# Mutations in a minibinder designed against RsfS

The target was ribosomal silencing factor RsfS from *Egibacter rhizosphaerae*.

Target sequence: MPARRVLDEAAAAAAAKQGQDLRALDLAELLGLTDYFLLLSATSERQLSTILDEVERRVREIGRRPDRREGTADSGWVVIDYGDVVVHAFLEEQRGFYALERLWADAPDVPLAVSASAR

Starting binder sequence: EIILNKKQRVFLIKVLIFFYLYEKEGPNIGPFLRFKSEVYKLAERNDEIREVLKKLKKMSIEELEKAKKEYGF

Predicted complex (target, then binder):
């Protein structure tokens, strides 16, 4: 399953569970360590867990399983790592504190249908 | 030994500053460990970046915050 399909499905799953500030970054030309980041915010630990579970469920339906899931909802930053796609799910406070999109400002944005509607 | 263009060097240094800063400020239990491991392996394969690592390792939190600001993130 292509990395772009995994990215789009994860974003749709997060949007279906009211994930906020969805943003995808194209990392293919920076260091070759992954193809995409998907960044998203949740307003509570419960919502964060719900979003993560839905992402894994829908991506599994298209035949992909994560290599690993790192972090915990109560820490406010969880990563679902598919290898070619890395999903970063934050509570809003941790999204602002770590500010990954400022760190990766040189990576091109990837247009997402859901990010246009979820703003 | 790996060859990096200027954009890749700047990016790698920014990511190293990010990881060193959060290793000093918080618990070392954050997510993203696979990516962190790969970044450090890449850094060790470039002589110039390896020297940057030596400098970053000695920096205080205040020095790392200053470096972060100078790199624009």
């Amino acid at each position: 399953m292509p990395a772009r399909r995994v990215l789009d499905e994860a974003a749709a799953a997060a949007a279906a569970k009211q994930g906020q500030d969805l943003r995808a970054l194209d990392l293919a030309e920076l260091l070759g360590l992954t193809d995409y980041f998907l960044l998203l915010s949740a307003t509570s630990e419960r919502q964060l867990s719900t979003i993560l579970d839905e992402v894994e469920r829908r991506v599994r339906e298209i035949g992909r399983r994560p290599d690993r899931r790192e972090g915990t909802a109560d820490s406010g930053w969880v990563v679902i790592d598919y290898g070619d796609v890395v999903v970063h799910a934050f509570l809003e406070e941790q999204r602002g504190f770590y500010a990954l999109e400022r760190l990766w400002a040189d990576a091109p944005d990837v247009p997402l249908a859901v990010s246009a509607s979820a703003r | 030994e790996i060859i990096l263009n200027k954009k890749q060097r700047v990016f790698l240094i920014k990511v190293l500053i990010f990881f060193y800063l959060y290793e000093k400020e918080g618990p070392n239990i954050g997510p993203f460990l696979r990516f962190k491991s790969e970044v450090y392996k890449l850094a060790e394969r470039n002589d110039e970046i390896r020297e940057v690592l030596k400098k970053l390792k000695k920096m205080s939190i205040e020095e790392l915050e200053k470096a972060k600001k100078e790199y624009g993130f």

Every structure and binding outcome reported here was computed rather than measured.

## Trial 1

Lys14→Tyr + Glu38→Pro was predicted to make the binder much looser than the baseline, the starting design. In that design, first-helix Lys14 touched target Leu103 and formed a salt bridge with target Asp106, while second-helix Glu38 met target Leu33. The variant had no reliably modelled binding position. Losing the charge or distorting a helix with proline could each have contributed.

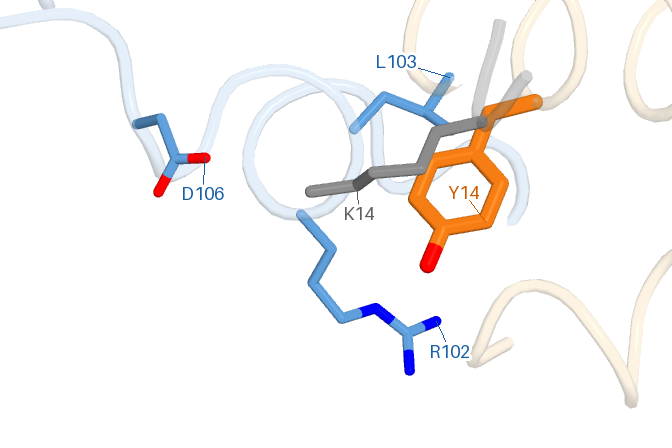
Lys14→Tyr near target Arg102, Leu103 and Asp106, with the old side chain gray, the new one orange and target residues blue. Only one of the repeated predictions is pictured each time, with dashes for its possible hydrogen bonds; the text goes by what most predictions agree on, which may be fewer bonds.

## Trial 2

Relative to the baseline, Glu38→Gln + Val39→Ile was predicted to bind about the same. Binder Gln38 still rested on target Leu33, and the larger Ile39 reached this leucine, which valine had only grazed. The added nonpolar contact brought no evident benefit, and the baseline stood.

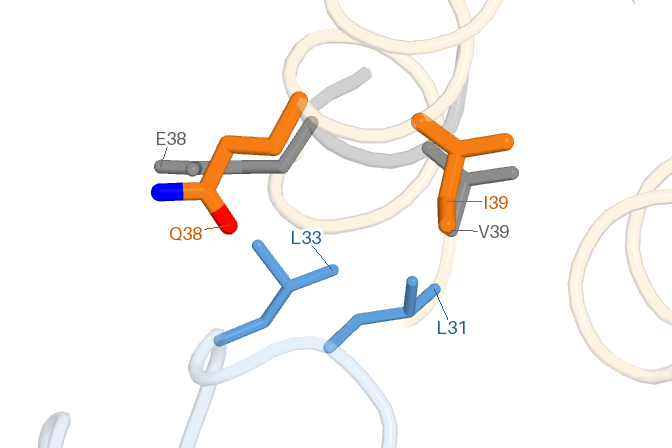
Glu38→Gln + Val39→Ile beside target Leu31 and Leu33.

## Trial 3

Gln8→Ile produced essentially unaltered predicted binding and was not kept. In the first helix, glutamine had hydrogen-bonded to the backbone of target Leu30 and touched target Leu31. Isoleucine instead lay against Leu30, while binder Phe35 picked up Leu31. Hydrophobic contact may have offset the lost hydrogen bond.

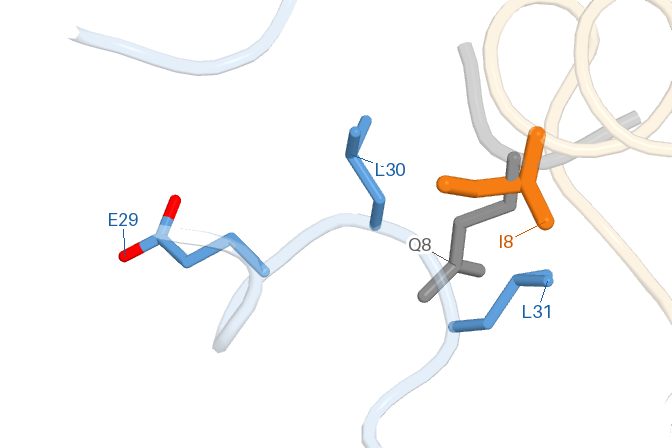
Gln8→Ile beside target Glu29, Leu30 and Leu31.

## Trial 4

With Phe73→Tyr, predicted binding stayed near the baseline. The binder's terminal residue lost its backbone hydrogen bond to target Arg102 but still packed against target Arg102 and Leu103. Either aromatic ring apparently served here, and phenylalanine remained.

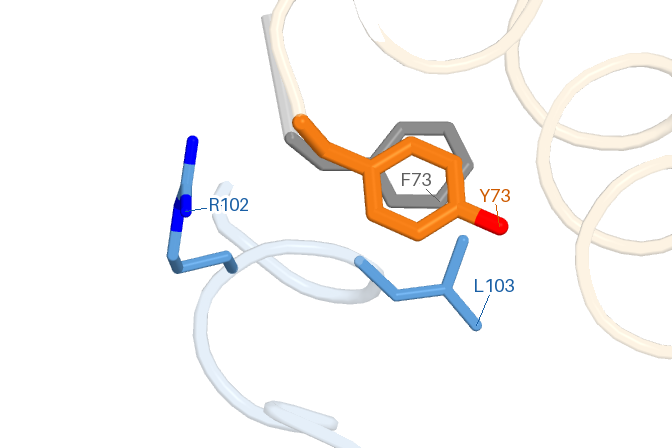
Phe73→Tyr beside target Arg102 and Leu103.

## Trial 5

The Glu25→Phe variant was modelled as roughly equivalent to the baseline and was not kept. Glutamate in the binder's first helix had only brushed target Phe97, and phenylalanine made no persistent target contact. Binder Lys7 newly touched target Leu30, without evident benefit.

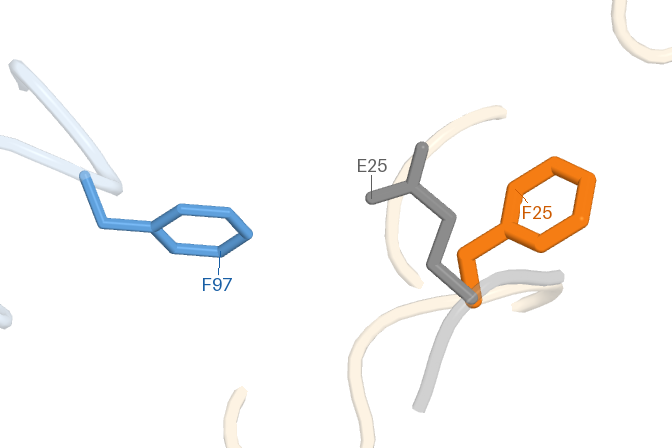
Glu25→Phe near target Phe97.

## Trial 6

Phe11→Gln was predicted to make the binder much tighter and gave the new baseline. Like phenylalanine, glutamine at this first-helix position contacted target Leu30, Leu31 and Trp104, but it also hydrogen-bonded to the backbone of target Leu103. The gain plausibly came from an amide satisfying a backbone polar group beside a hydrophobic patch, which a phenyl ring could not do. Elsewhere, binder Lys7 gained contact with Leu30, and binder Phe32 lost Trp104.

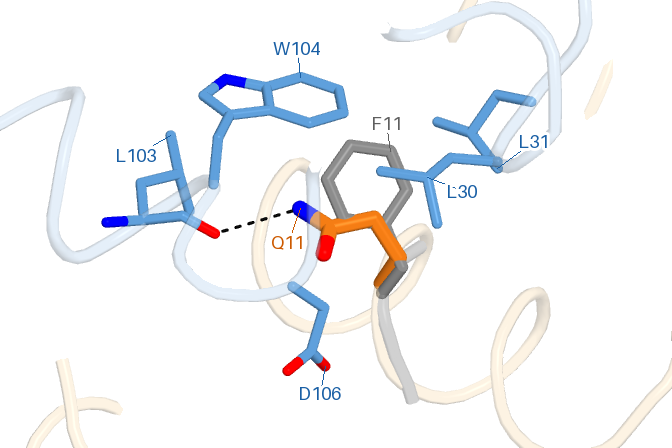
Phe11→Gln among target Leu30, Leu31, Leu103, Trp104 and Asp106.

## Trial 7

Relative to the baseline, Tyr22→His + Pro27→His was predicted to bind better, and both mutations were carried forward. Tyrosine in the binder's first helix had touched target Tyr98, whereas His22 met both Tyr98 and target Phe97. In the following loop, His27 also reached Phe97, where proline had made no lasting contact.

Binder Gln8 gained a hydrogen bond to the backbone of target Glu29, while binder Pro31, Phe32 and Leu33 lost contacts with target Glu70. Fuller coverage of the target's aromatic pair may have outweighed those losses, but neither histidine was tested alone.

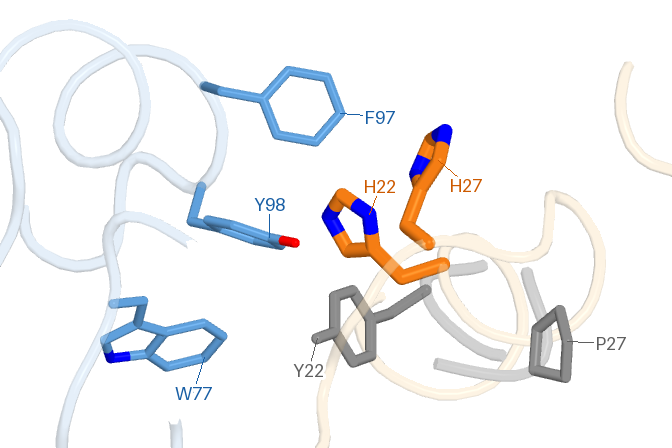
Tyr22→His + Pro27→His near target Trp77, Phe97 and Tyr98.

## Trial 8

Gln8→Tyr produced weaker predicted binding and was discarded. Tyrosine touched target Leu30 and Leu31 but lacked glutamine's hydrogen bonds to the target backbone at Glu29 and Leu30. Binder Leu42 lost target Leu31, while binder Phe35 gained target Thr34 and Val86. Because isoleucine had been tolerated on the earlier baseline, ring bulk may have mattered alongside the missing hydrogen bonds.

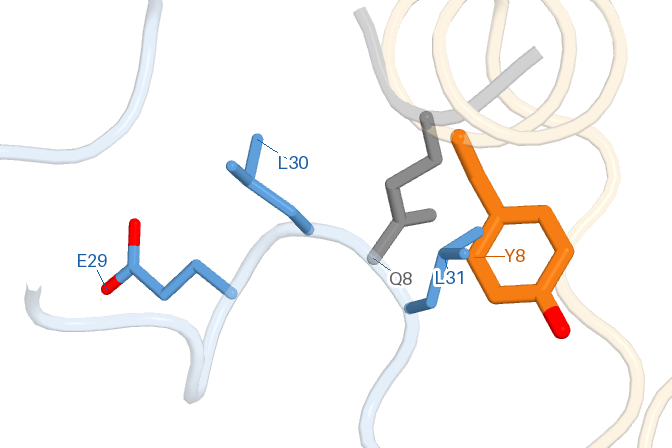
Gln8→Tyr beside target Glu29, Leu30 and Leu31.

## Trial 9

With Lys14→Gly + Pro31→Lys, predicted binding fell sharply, and the baseline stood. Binder Lys14 had packed against target Leu103 and hydrogen-bonded to its backbone, but glycine scarcely reached it. In the binder's loop, Lys31 kept proline's contacts with target Gly71 and Trp77 but exchanged target Val79 for Glu70. Binder Gln8 and Asn28 also lost hydrogen bonds, to target Glu29 and Tyr98 respectively. Both mutations could have added flexibility, and their effects were not separated.

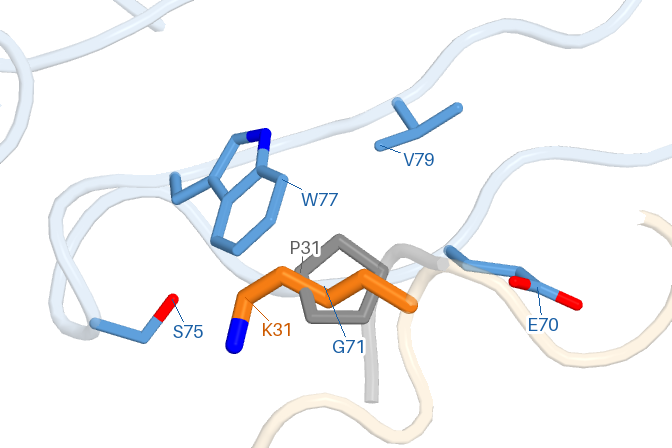
Pro31→Lys near target Glu70, Gly71, Ser75, Trp77 and Val79.

## Trial 10

The Val39→Ile variant was modelled as about equivalent to the baseline and was not kept. Isoleucine again closed the gap to target Leu33, and binder Phe35 gained target Thr34 and Val86. As in trial 2, extra packing along the binder's second helix appeared to add little.

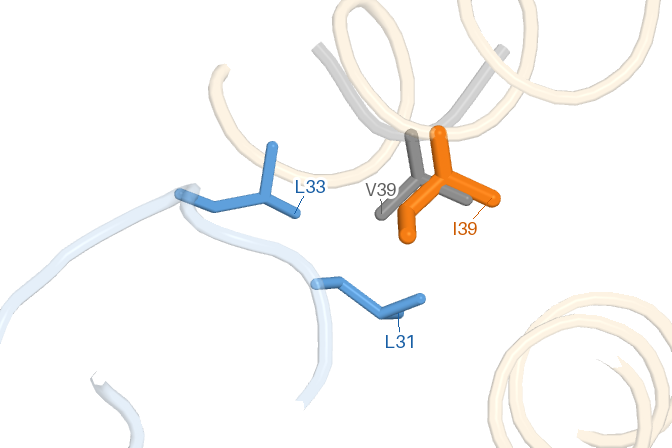
Val39→Ile beside target Leu31 and Leu33.

## Trial 11

Phe18→Trp was predicted to make the binder tighter and was carried forward. In the baseline, this first-helix phenylalanine sat against target Tyr98, Leu100 and Leu103. Tryptophan retained those contacts, reached target Trp77 and hydrogen-bonded to the Tyr98 backbone. The indole probably suited this site by combining a broader nonpolar face with an NH donor.

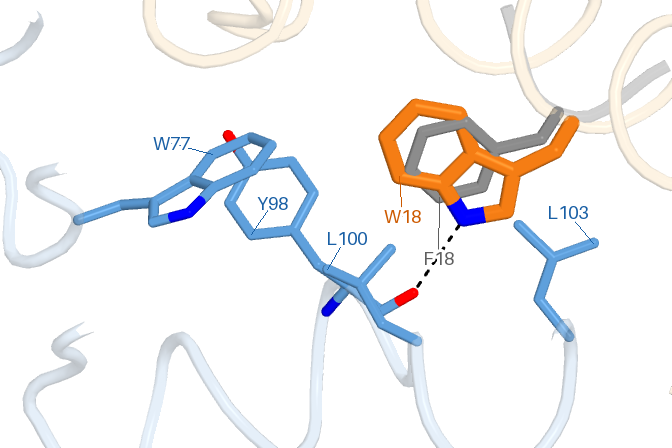
Phe18→Trp among target Trp77, Tyr98, Leu100 and Leu103.

## Trial 12

Relative to the baseline, Pro31→Leu was predicted to bind worse and was dropped. Leucine kept proline's contacts with target Glu70, Trp77 and Val79 and added target Gly71. Binder Ile29 and Phe32 also gained contacts, so the interface did not explain the decline. Proline's restricted backbone may have helped shape the binder's loop.

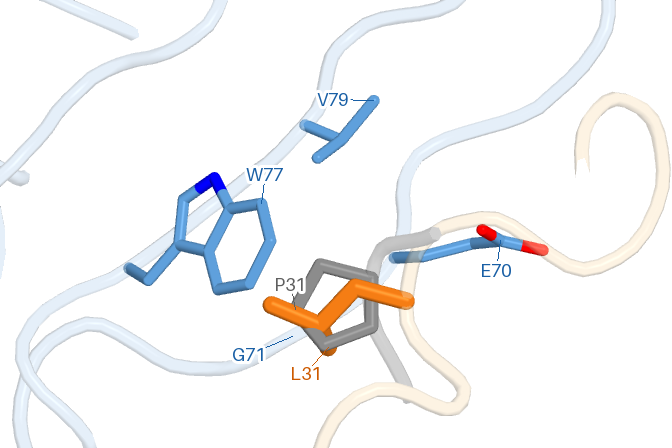
Pro31→Leu against target Glu70, Gly71, Trp77 and Val79.

## Trial 13

Leu12→Glu produced weaker predicted binding, leaving the baseline in place. Both residues touched target Leu31 from the first helix, but a carboxylate was probably a poor partner for that nonpolar side chain. Binder Gln8 lost its hydrogen bond to target Leu30, Gln11 lost target Leu31, and Phe35 lost target Leu33. Contacts gained by binder Phe32 and Arg34 apparently did not compensate.

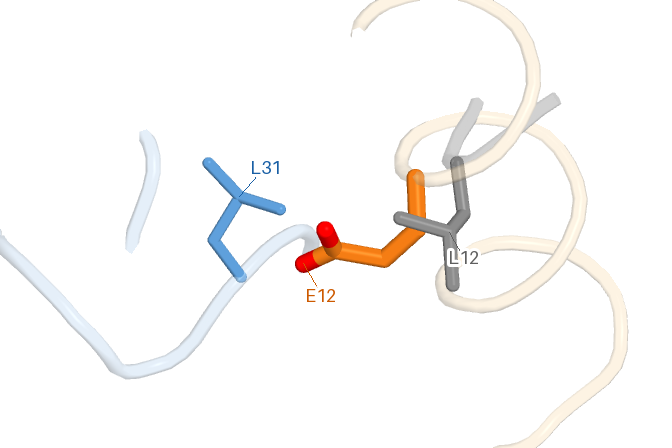
Leu12→Glu beside target Leu31.

## Trial 14

With Pro31→Ile, predicted binding went down, and proline was retained. Like leucine, isoleucine added target Gly71 to the existing contacts. Binder Leu33 and Arg34 gained hydrogen bonds to the target, while binder Asn28 lost its bond to target Tyr98. The shared decline with leucine and isoleucine suggested that loop geometry mattered more here than hydrophobic bulk.

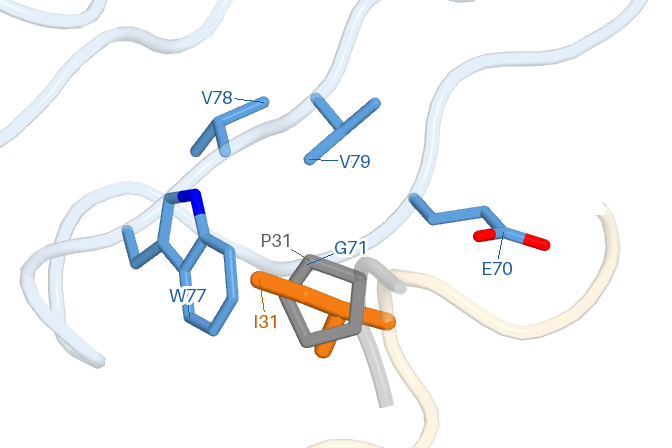
Pro31→Ile near target Glu70, Gly71, Trp77, Val78 and Val79.

## Trial 15

The Trp18→Glu + His27→Val variant was modelled as a far weaker binder than the baseline and was discarded. The binder adopted a different pose. Its Glu18 touched only target Phe97, with none of tryptophan's packing or hydrogen bonding, and Val27 lost histidine's contact with Phe97. Placing a charge at a hydrophobic site was a plausible cause, although the paired change prevented attribution.

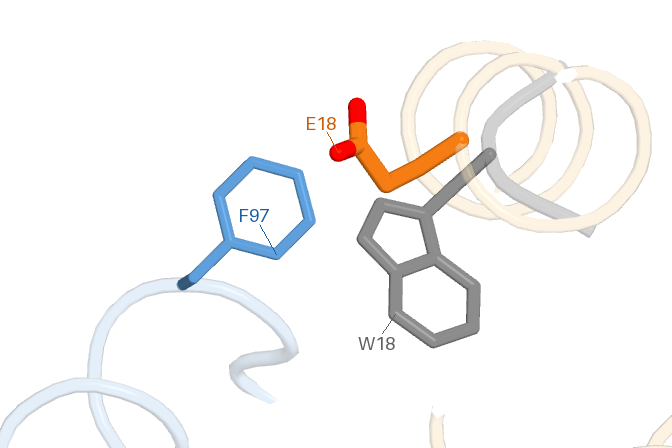
Trp18→Glu near target Phe97, with the old binder superimposed on the new pose.

## Trial 16

Phe73→Arg was predicted to make the binder looser and was not kept. Phenylalanine had rested on target Leu103 and formed a backbone hydrogen bond with target Arg102, whereas arginine held no stable target contact. Binder Lys14 also lost its hold on Leu103. Given the tolerance of tyrosine, the site seemed to prefer a ring to a flexible cation, which Arg102 might repel.

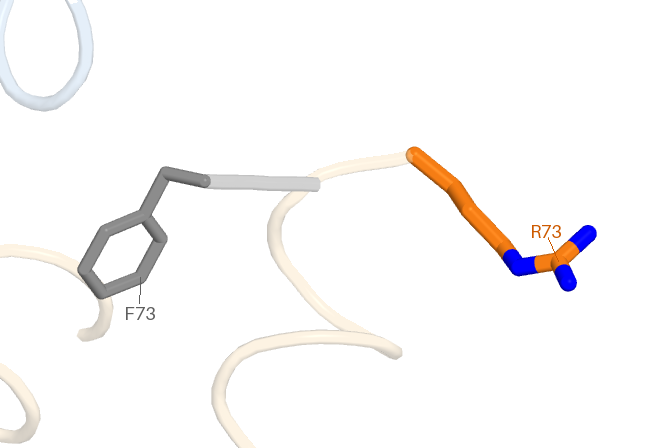
Phe73→Arg, with the old binder superimposed on the new pose and no target residue close enough to be drawn.

## Final design and target preferences

The best design, from trial 11, carried Phe11→Gln + Phe18→Trp + Tyr22→His + Pro27→His. It had a confidently modelled interface and far better predicted binding than the starting design.

Final binder sequence: EIILNKKQRVQLIKVLIWFYLHEKEGHNIGPFLRFKSEVYKLAERNDEIREVLKKLKKMSIEELEKAKKEYGF

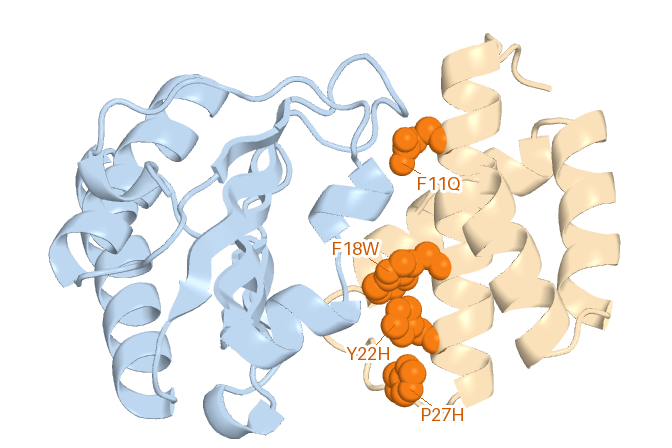
The final complex, with the target pale blue, the binder pale orange and side chains differing from the start shown as orange spheres.

The predictions favored side chains that covered the target's hydrophobic surface while hydrogen-bonding to nearby backbone. The clearest examples were binder Gln11, bridging target Leu30, Leu31, Leu103 and Trp104, and binder Trp18, lying against target Trp77, Tyr98, Leu100 and Leu103. They also favored the binder histidine pair at 22 and 27 beside target Phe97, leucine at 12, proline at 31 and an aromatic residue at 73.

Binder Lys14 appeared worth retaining against target Leu103, although it was only mutated in combination. Binder Val15, Phe32 and Phe35 supplied further nonpolar contacts, and binder Arg34 formed a salt bridge with target Asp81, but these positions went untested.

On the binder, the predictions disfavored charge at 12 or 73, tyrosine at 8, replacement of Pro31 and, less certainly, charge at 18. Added hydrophobic bulk at 25 or 39 offered no predicted advantage.